Scientist: The target is a DUF6129 domain-containing protein from Chromatiaceae: MIESIQIQQIAEIVRRAGLNDQTLSMLREHFSDLHFSYCLDDELGADEPFLADEDFNLYLVDGRAHCLKLTRDPECATGLLLAEVEAHA

The starting binder is an antibody Fv: VH: QVQLVQSGAEVKKPGASVKVSCKASGYTSNLRNIHWVRQAPGQGLEWMGRIVTYINLIKYAPRLQDRVTMTRDTSTSTVYMELSSLRSEDTAVYYCARLNSKYSRSMDVWGQGTTVTVSS VL: DVVMTQSPLSLPVTLGQPASISCKSSQSVLDDRGNTYLNWFQQRPGQSPRRLIYKVSNRASGVPDRFSGSGSGTDFTLKISRVEAEDVGVYYCMQSSYTPSTFGQGTRLEIK

Predicted starting complex, target first:
Amino acid sequence: MIESIQIQQIAEIVRRAGLNDQTLSMLREHFSDLHFSYCLDDELGADEPFLADEDFNLYLVDGRAHCLKLTRDPECATGLLLAEVEAHA
Amino acid sequence: QVQLVQSGAEVKKPGASVKVSCKASGYTSNLRNIHWVRQAPGQGLEWMGRIVTYINLIKYAPRLQDRVTMTRDTSTSTVYMELSSLRSEDTAVYYCARLNSKYSRSMDVWGQGTTVTVSS
Amino acid sequence: DVVMTQSPLSLPVTLGQPASISCKSSQSVLDDRGNTYLNWFQQRPGQSPRRLIYKVSNRASGVPDRFSGSGSGTDFTLKISRVEAEDVGVYYCMQSSYTPSTFGQGTRLEIK
């Protein structure tokens, strides 16, 4: 389960600090009960983000099985997938 | 050049399960984003689901989600598709295909196919 | 699910003549970002599918320029300007703008 305030806090941190290894490490330390994954947004194809930003998309993931699955339900979510969006000039 | 090599043909009885493998070979062993598509005899193509292999992120076609399981073995650059509770209508050629994610969202490399026959 | 409907399902063509295959979607496949992920595949007898066209009109590497794609919204067309013997097979459209990805029923092209 992820609270909407946590999602907002995480999105703000990523927006200010950028999506990089240092930011992911800080998120993992601060939100130790959540799992954080990273990918390029191009890999996700048609899936709609839970929250879209100019430089990244945020997806909720359910990792209770052996694999990750995207969810739009914060009560089912065990973590977040942060996906890097290609910037425009 | 990447190639996707699938396991051999299978004959199964109704109610059984089948597990088909798909392995990358050639210049790169990187599977990245693997899709499964099946084709019943004389019929068209049906998308079954996909796995983004490096984060183990899986999406199943809603029609099949109760019976299909996709797994990976990163050490051997292999993905697996398992279909349970087999029925005669599951008789098909099963393909794995790598999705080219950059701008196209289309399968640019296909495996050779694995024929699965479900009969009593 | 987005239903893709092809016509004709069977297309006999005289060698050297043009061919045209229609693909219609049950809803627009233009996504929220303005992209249309409409693809065409060729499956020759006994072979795996081969990508021909992606994003409506872009030819994949190695595909002859006699193949062209066009269309928008819900209506799409694959054209072969001059059919050759090697073009025999089944042609599929596929949309990947929405999940699940869905294919048309296929159009069997034959030389008459």
């Amino acid at each position: 389960m992820i609270e909407s305030i946590q999602i907002q806090q995480i999105a703000e941190i990523v927006r200010r600090a950028g999506l990089n290894d240092q930011t992911l490490s800080m998120l993992r330390e601060h939100f130790s009960d959540l799992h954080f994954s990273y990918c390029l947004d191009d890999e996700l194809g048609a899936d709609e983000p839970f929250l879209a930003d100019e430089d990244f998309n945020l997806y909720l993931v359910d990792g209770r099985a052996h694999c990750l699955k995207l969810t739009r339900d914060p009560e089912c979510a065990t973590g977040l997938l942060l996906a890097e969006v290609e910037a425009h000039a | 050049q990447v190639q996707l090599v699938q396991s051999g043909a299978e004959v199964k009885k109704p109610g059984a399960s089948v597990k088909v493998s798909c392995k990358a070979s050639g210049y790169t062993s990187n599977l990245r984003n693997i899709h499964w598509v099946r084709q019943a005899p004389g019929q068209g193509l049906e998308w079954m689901g996909r796995i983004v292999t490096y984060i183990n992120l899986i999406k199943y076609a809603p029609r099949l989600q109760d019976r299909v399981t996709m797994t990976r073995d990163t050490s051997t650059s292999t993905v697996y598709m398992e279909l349970s509770s087999l029925r005669s209508e599951d008789t098909a050629v099963y393909y794995c295909a790598r999705l080219n994610s950059k701008y196209s969202r289309s399968m640019d490399v296909w495996g050779q196919g694995t024929t699965v026959t479900v009969s009593s | 699910d987005v239903v893709m409907t092809q016509s004709p399902l069977s297309l006999p063509v005289t060698l050297g003549q043009p061919a045209s295959i229609s693909c219609k979607s049950s809803q627009s496949v233009l996504d929220d970002r303005g992209n249309t992920y409409l693809n065409w595949f060729q499956q020759r007898p006994g072979q795996s599918p081969r990508r021909l066209i992606y994003k409506v009109s872009n030819r994949a590497s190695g595909v002859p320029d006699r193949f062209s794609g066009s269309g928008s919204g819900t209506d799409f067309t694959l054209k072969i300007s001059r059919v050759e013997a090697e073009d025999v097979g089944v042609y599929y459209c596929m949309q990947s703008s929405y999940t699940p990805s869905t294919f048309g029923q296929g159009t069997r092209l034959e030389i008459k």

Where do they meet?

Colleague: VH CDR-H2 lies along target residues His66 to Leu70, pairing backbones with Leu68. Several VH residues surround target Glu43, and VH Arg50 forms a salt bridge with target Asp47. Every structure and binding outcome here is computed, and none is measured. Numbering is sequential along each chain, and binder residues are marked VH or VL.

Scientist: Call the best design so far the parent. What does VH Ile58Glu do to it?

Colleague: The isoleucine, in CDR-H2, rests against target Cys67 and shares a backbone hydrogen bond with Leu68. This mutant is predicted to bind worse. Glutamate keeps those contacts and also reaches target Lys69, so the cost may come from putting a charge where a nonpolar side chain packed.

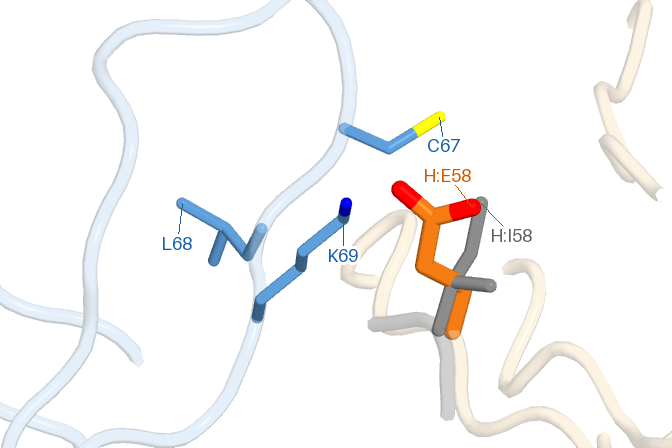
VH Ile58Glu, with the old side chain gray, the new one orange, and target Cys67, Leu68 and Lys69 blue. These views use one predicted model apiece and draw its polar contacts as dashes; some don't hold up in repeat predictions, and the text doesn't count them.

Scientist: What about VH Asn33Thr, VH Ser104Thr and VL Val29Leu together?

Colleague: VH Asn33, in CDR-H1, hydrogen-bonds to the backbone of target Glu43, while the other two have no lasting contact. Computed binding goes up, and this becomes the parent. VH Thr33 bonds to target Glu43 through both backbone and side chain, VH Thr104 grazes target Asp42, and VL Leu29 stays clear. VH Tyr54 also gains a hydrogen bond to target Glu43. Better pairing of that carboxylate may explain the gain, though no replacement is isolated here.

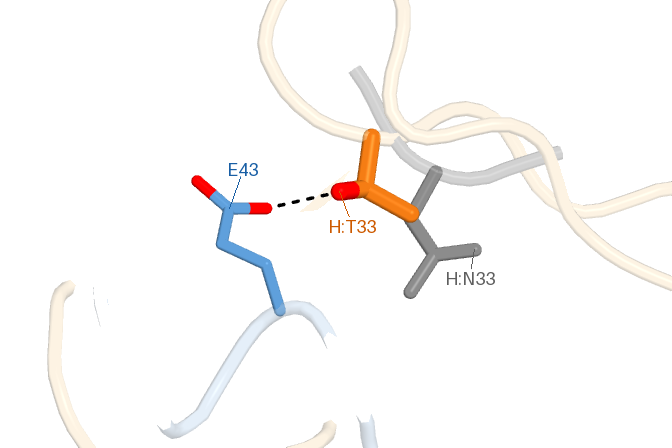
VH Asn33Thr beside target Glu43.

Scientist: And VH Tyr54Phe and VH Ile55Val with VL Ser97Arg?

Colleague: VH Tyr54 lies against target Cys39 and Glu43, hydrogen-bonding to the latter. VH Ile55 meets target Leu81, and VL Ser97 brushes target Ala46. The calculation disfavors the combination. Phenylalanine keeps the packing without the bond, valine loses target Leu81, and arginine makes only glancing contact. The missing hydroxyl and the shorter aliphatic side chain could both contribute.

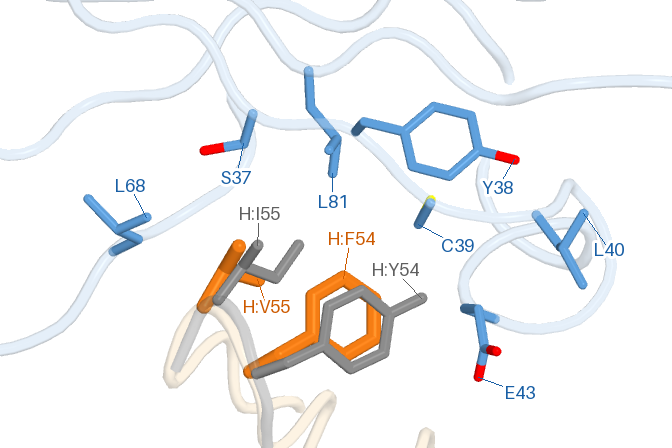
VH Tyr54Phe and Ile55Val near target Cys39, Glu43, Leu68 and Leu81.

Scientist: How does VH Arg32Lys fare?

Colleague: This CDR-H1 arginine forms a salt bridge with target Glu43. Predicted binding is about the same, so the parent stays. Lysine hardly reaches the glutamate, which suggests that the bridge adds little.

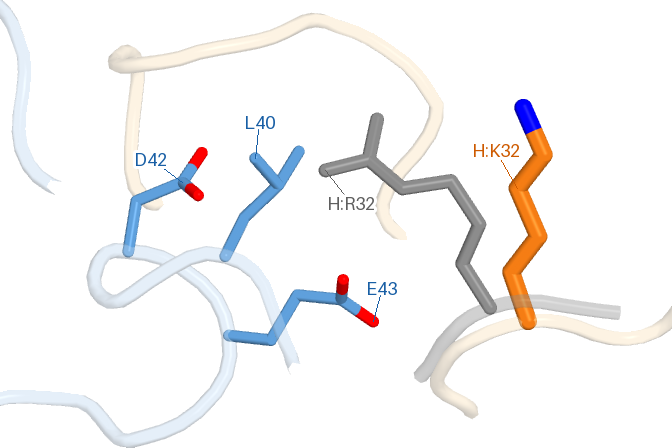
VH Arg32Lys with target Leu40, Asp42 and Glu43.

Scientist: What happens with VL Ser97Leu?

Colleague: The serine, in CDR-L3, only skims target Ala46. The modelled interface is essentially unchanged, and serine is retained. Leucine skims the same residue, apparently finding little surface to bury.

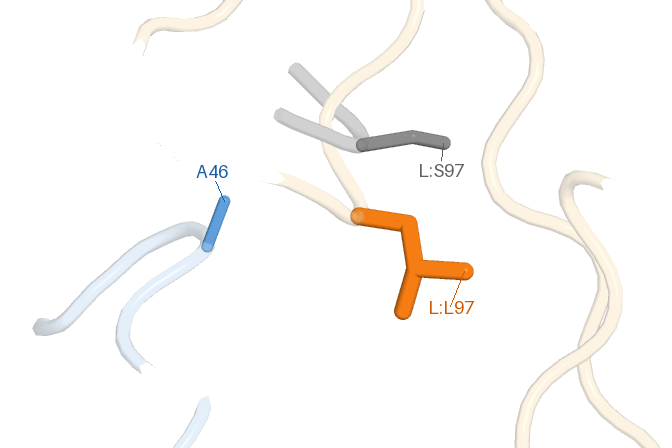
VL Ser97Leu beside target Ala46.

Scientist: Suppose VH takes Leu57Tyr, Lys59Asn and Thr104Tyr.

Colleague: VH Leu57 nestles against target Leu68, Lys69 and Leu70, VH Lys59 forms a salt bridge with target Asp47, and VH Thr104 just reaches target Asp42. The set is predicted to impair binding. VH Tyr57 trades target Lys69 for Leu44 and hydrogen-bonds to Asp47, while VH Asn59 loses contact. The backbone of VH Tyr104 bonds to target Asp42, but VH Arg105 lets go of target Gly45. Although new contacts appear elsewhere, the altered packing or the lost charge pair may outweigh them.

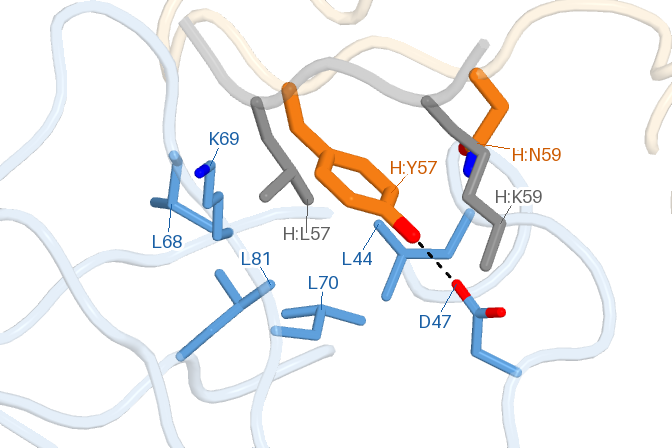
VH Leu57Tyr and Lys59Asn with target Leu44, Asp47 and Leu68 to Leu70.

Scientist: What does VH Arg32His give?

Colleague: The parent still has the arginine bridged to target Glu43. Computed binding holds level, and the replacement is not carried forward. Histidine makes only faint contact with the glutamate, as lysine did, again implying that this salt bridge is dispensable.

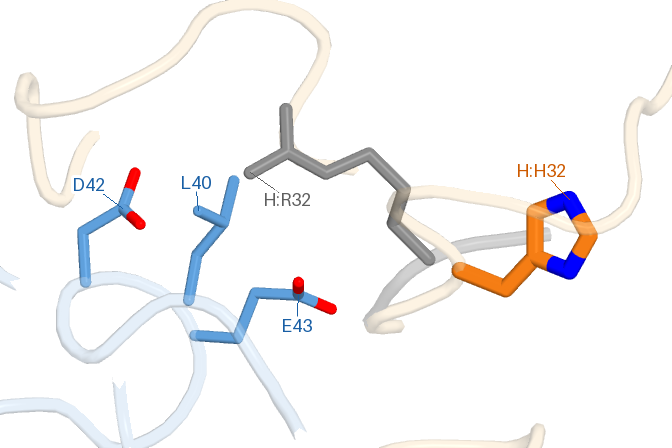
VH Arg32His with target Leu40, Asp42 and Glu43.

Scientist: And next door, VH Thr33Arg?

Colleague: The threonine holds target Glu43 through backbone and side-chain hydrogen bonds. The modelled interface deteriorates sharply. Arginine lies against that glutamate and bonds instead to the backbone of target Asp42 and Glu43. Since both threonine and asparagine are much shorter, the position probably lacks room for a long side chain, even one whose charge complements the target.

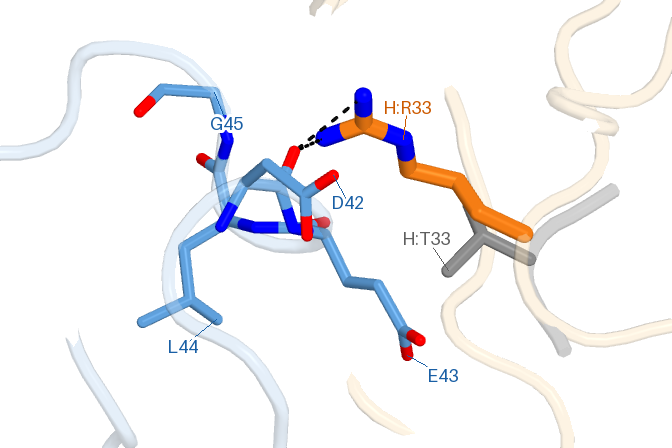
VH Thr33Arg beside target Asp42 to Gly45.

Scientist: What about VH Tyr103Gly?

Colleague: This CDR-H3 tyrosine leans on target Val85 and Glu86, and its backbone bonds to target Asp42. The mutant is favored by the calculation and becomes the parent. Glycine keeps the backbone bond, and VH Arg105 gains contact with target Ala46. The ring's packing disappears, as do the polar links from VH Arg32 and Tyr54 to target Glu43, so the contacts alone don't explain the gain. Perhaps glycine lets the loop settle with less strain.

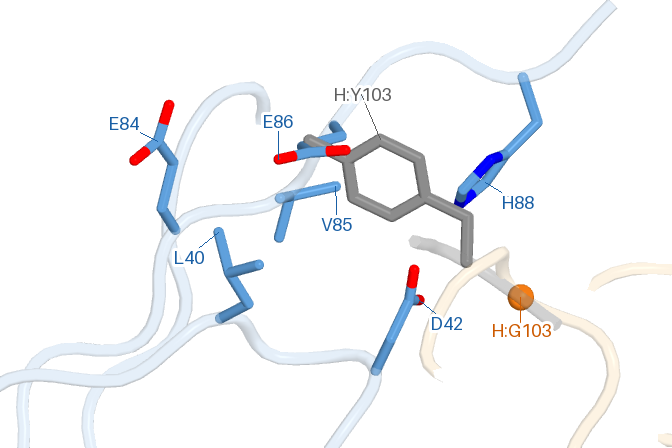
VH Tyr103Gly with target Asp42, Val85 and Glu86.

Scientist: How does VH Thr104Ser compare with that parent?

Colleague: The threonine now has no persistent contact with the target. Restoring serine makes no appreciable difference to predicted binding, so threonine stays. Serine is equally detached, which suggests that this side chain matters little in the current loop.

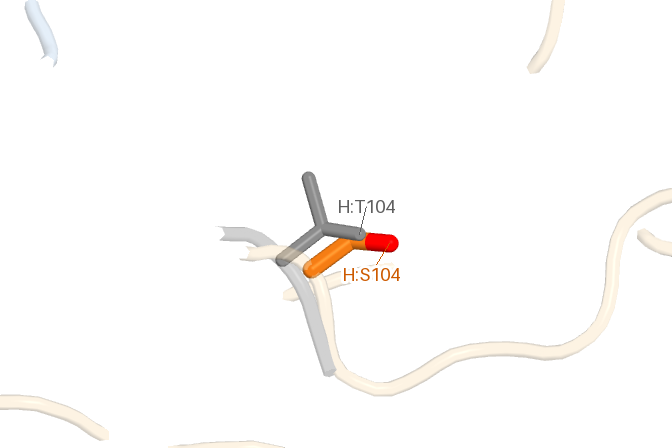
VH Thr104Ser, with no target residue near enough to be drawn.

Scientist: And VH Leu57Tyr on its own?

Colleague: The leucine still sits against target Leu68, Lys69 and Leu70. Computed binding goes down steeply. Tyrosine again swaps target Lys69 for Leu44 and bonds to Asp47, while neighboring VH Ile58 loses both its packing against target Cys67 and its backbone bond with Leu68. The larger ring probably pushes this part of CDR-H2 out of place, at a cost that the new hydrogen bond cannot repay.

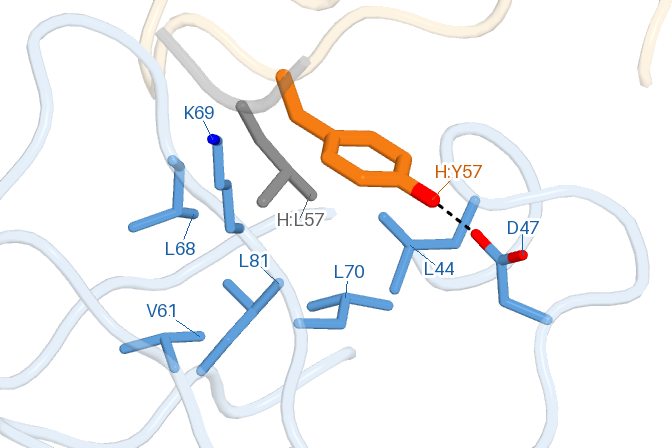
VH Leu57Tyr among target Leu44, Asp47, Leu68, Lys69 and Leu70.

Scientist: What comes of combining VH Ile55Leu, Asn56Thr and Leu99Gln?

Colleague: VH Ile55 contacts target Cys39 and Leu81. VH Asn56 touches target Cys67 and bonds to the backbones of His66 and Leu68, while VH Leu99 rests on target Glu43. This mutant is predicted to bind far worse. VH Leu55 loses target Cys39, VH Thr56 loses the bond to target His66, and VH Gln99 exchanges its packing for a bond to the backbone of target Asp42. VH Ile58 also stops pairing with target Leu68. A loosened CDR-H2 is a plausible cause, but the blame cannot be assigned to one replacement.

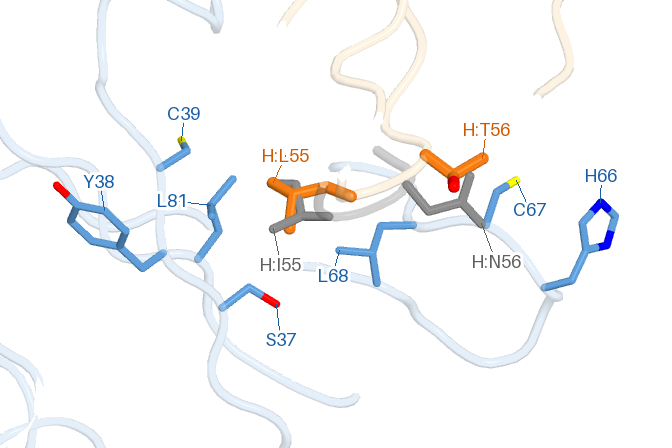
VH Ile55Leu and Asn56Thr near target Cys39, His66, Cys67, Leu68 and Leu81.

Scientist: How about VH Tyr54Phe, Leu57His and Ile58Val?

Colleague: In the parent, the tyrosine covers target Cys39 and Glu43, the leucine covers Leu68 to Leu70, and the isoleucine engages Cys67 and Leu68. The calculation strongly disfavors this mutant, and the binder shifts on the target. VH Phe54 keeps its packing, VH His57 retains target Leu70 and bonds to Asp47, and VH Val58 comes away. VH Asn56 loses its bonds to the target backbone too. Together, the replacements seem to remove the nonpolar support that keeps the backbones aligned.

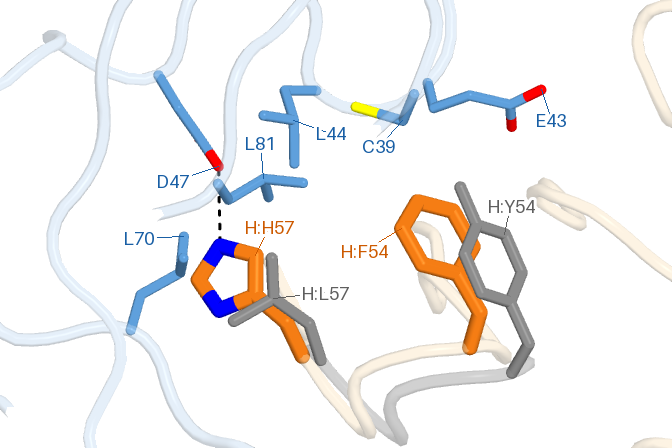
VH Leu57His and Tyr54Phe near target Cys39, Glu43, Asp47 and Leu70, with the old binder laid onto the new pose.

Scientist: What does VH Ile58Phe do?

Colleague: The isoleucine has its side chain on target Cys67 and its backbone paired with Leu68. The replacement is predicted to impair binding severely. Phenylalanine keeps both contacts, so they offer no explanation. Taken with the glutamate result, this suggests that isoleucine's compact, branched shape matters and that being nonpolar is not enough.

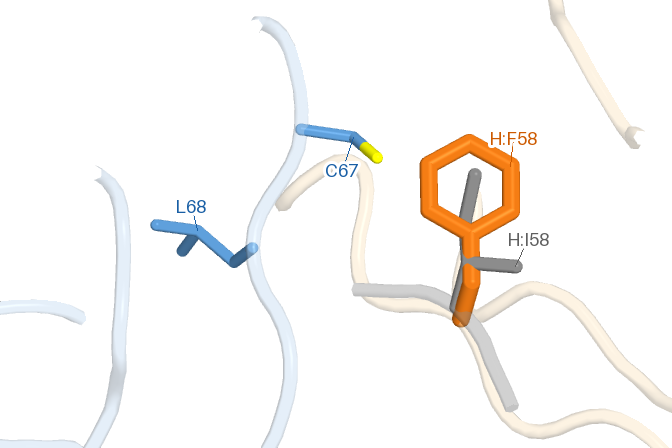
VH Ile58Phe beside target Cys67 and Leu68.

Scientist: And VH Asn100Glu?

Colleague: This CDR-H3 asparagine has no stable contact with the target. The modelled interface improves, making this mutant the parent. Glutamate makes no lasting contact either, although VH Tyr54 gains a hydrogen bond to the backbone of target Leu40. The effect may be indirect, through loop shape, but the contacts leave the cause open.

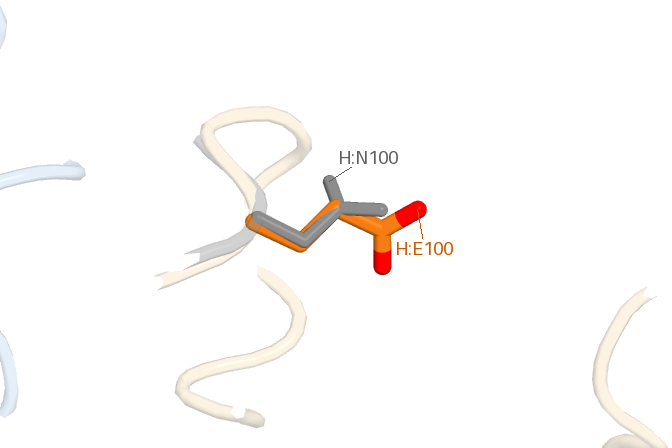
VH Asn100Glu, with no target residue close enough to appear.

Scientist: Which design ranks highest overall?

Colleague: That one, which is predicted to bind far better than the start. It carries VH Asn33Thr, Asn100Glu, Tyr103Gly and Ser104Thr, plus VL Val29Leu: VH: QVQLVQSGAEVKKPGASVKVSCKASGYTSNLRTIHWVRQAPGQGLEWMGRIVTYINLIKYAPRLQDRVTMTRDTSTSTVYMELSSLRSEDTAVYYCARLESKGTRSMDVWGQGTTVTVSS VL: DVVMTQSPLSLPVTLGQPASISCKSSQSLLDDRGNTYLNWFQQRPGQSPRRLIYKVSNRASGVPDRFSGSGSGTDFTLKISRVEAEDVGVYYCMQSSYTPSTFGQGTRLEIK

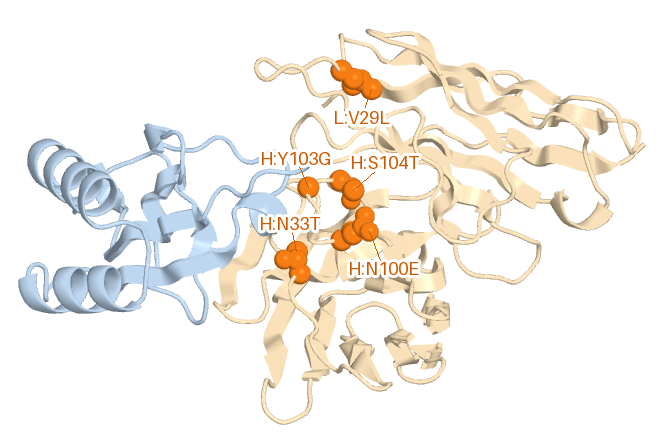
The whole final complex, with the target pale blue, the binder pale orange and the side chains that differ from the start as orange spheres.

Scientist: So what does this target want from a binder?

Colleague: The predictions favor a CDR-H2 fitted closely along target His66 to Leu70. VH Asn56 and Ile58 supply the backbone pairing, and aliphatic VH Leu57 and Ile58 supply packing. Beside them, VH Tyr54 and Ile55 cover the patch around target Cys39, though their replacements appear only in combinations.

On the acidic stretch, the favored design meets target Glu43 with small, polar VH Thr33 and with packing from VH Val52 and Leu99, and it pairs target Asp47 with positive VH Arg50 and Lys59. In CDR-H3, the calculation prefers glycine at VH 103 and glutamate at VH 100, with VH Arg105 lying over target Gly45 and Ala46. VH 32, VH 104 and VL 97 tolerate the single replacements tried.

The predictions argue against arginine at VH 33, tyrosine at VH 57, and glutamate or phenylalanine at VH 58. They also disfavor the mutants that break the backbone pairing with target Leu68, even when new hydrogen bonds form elsewhere.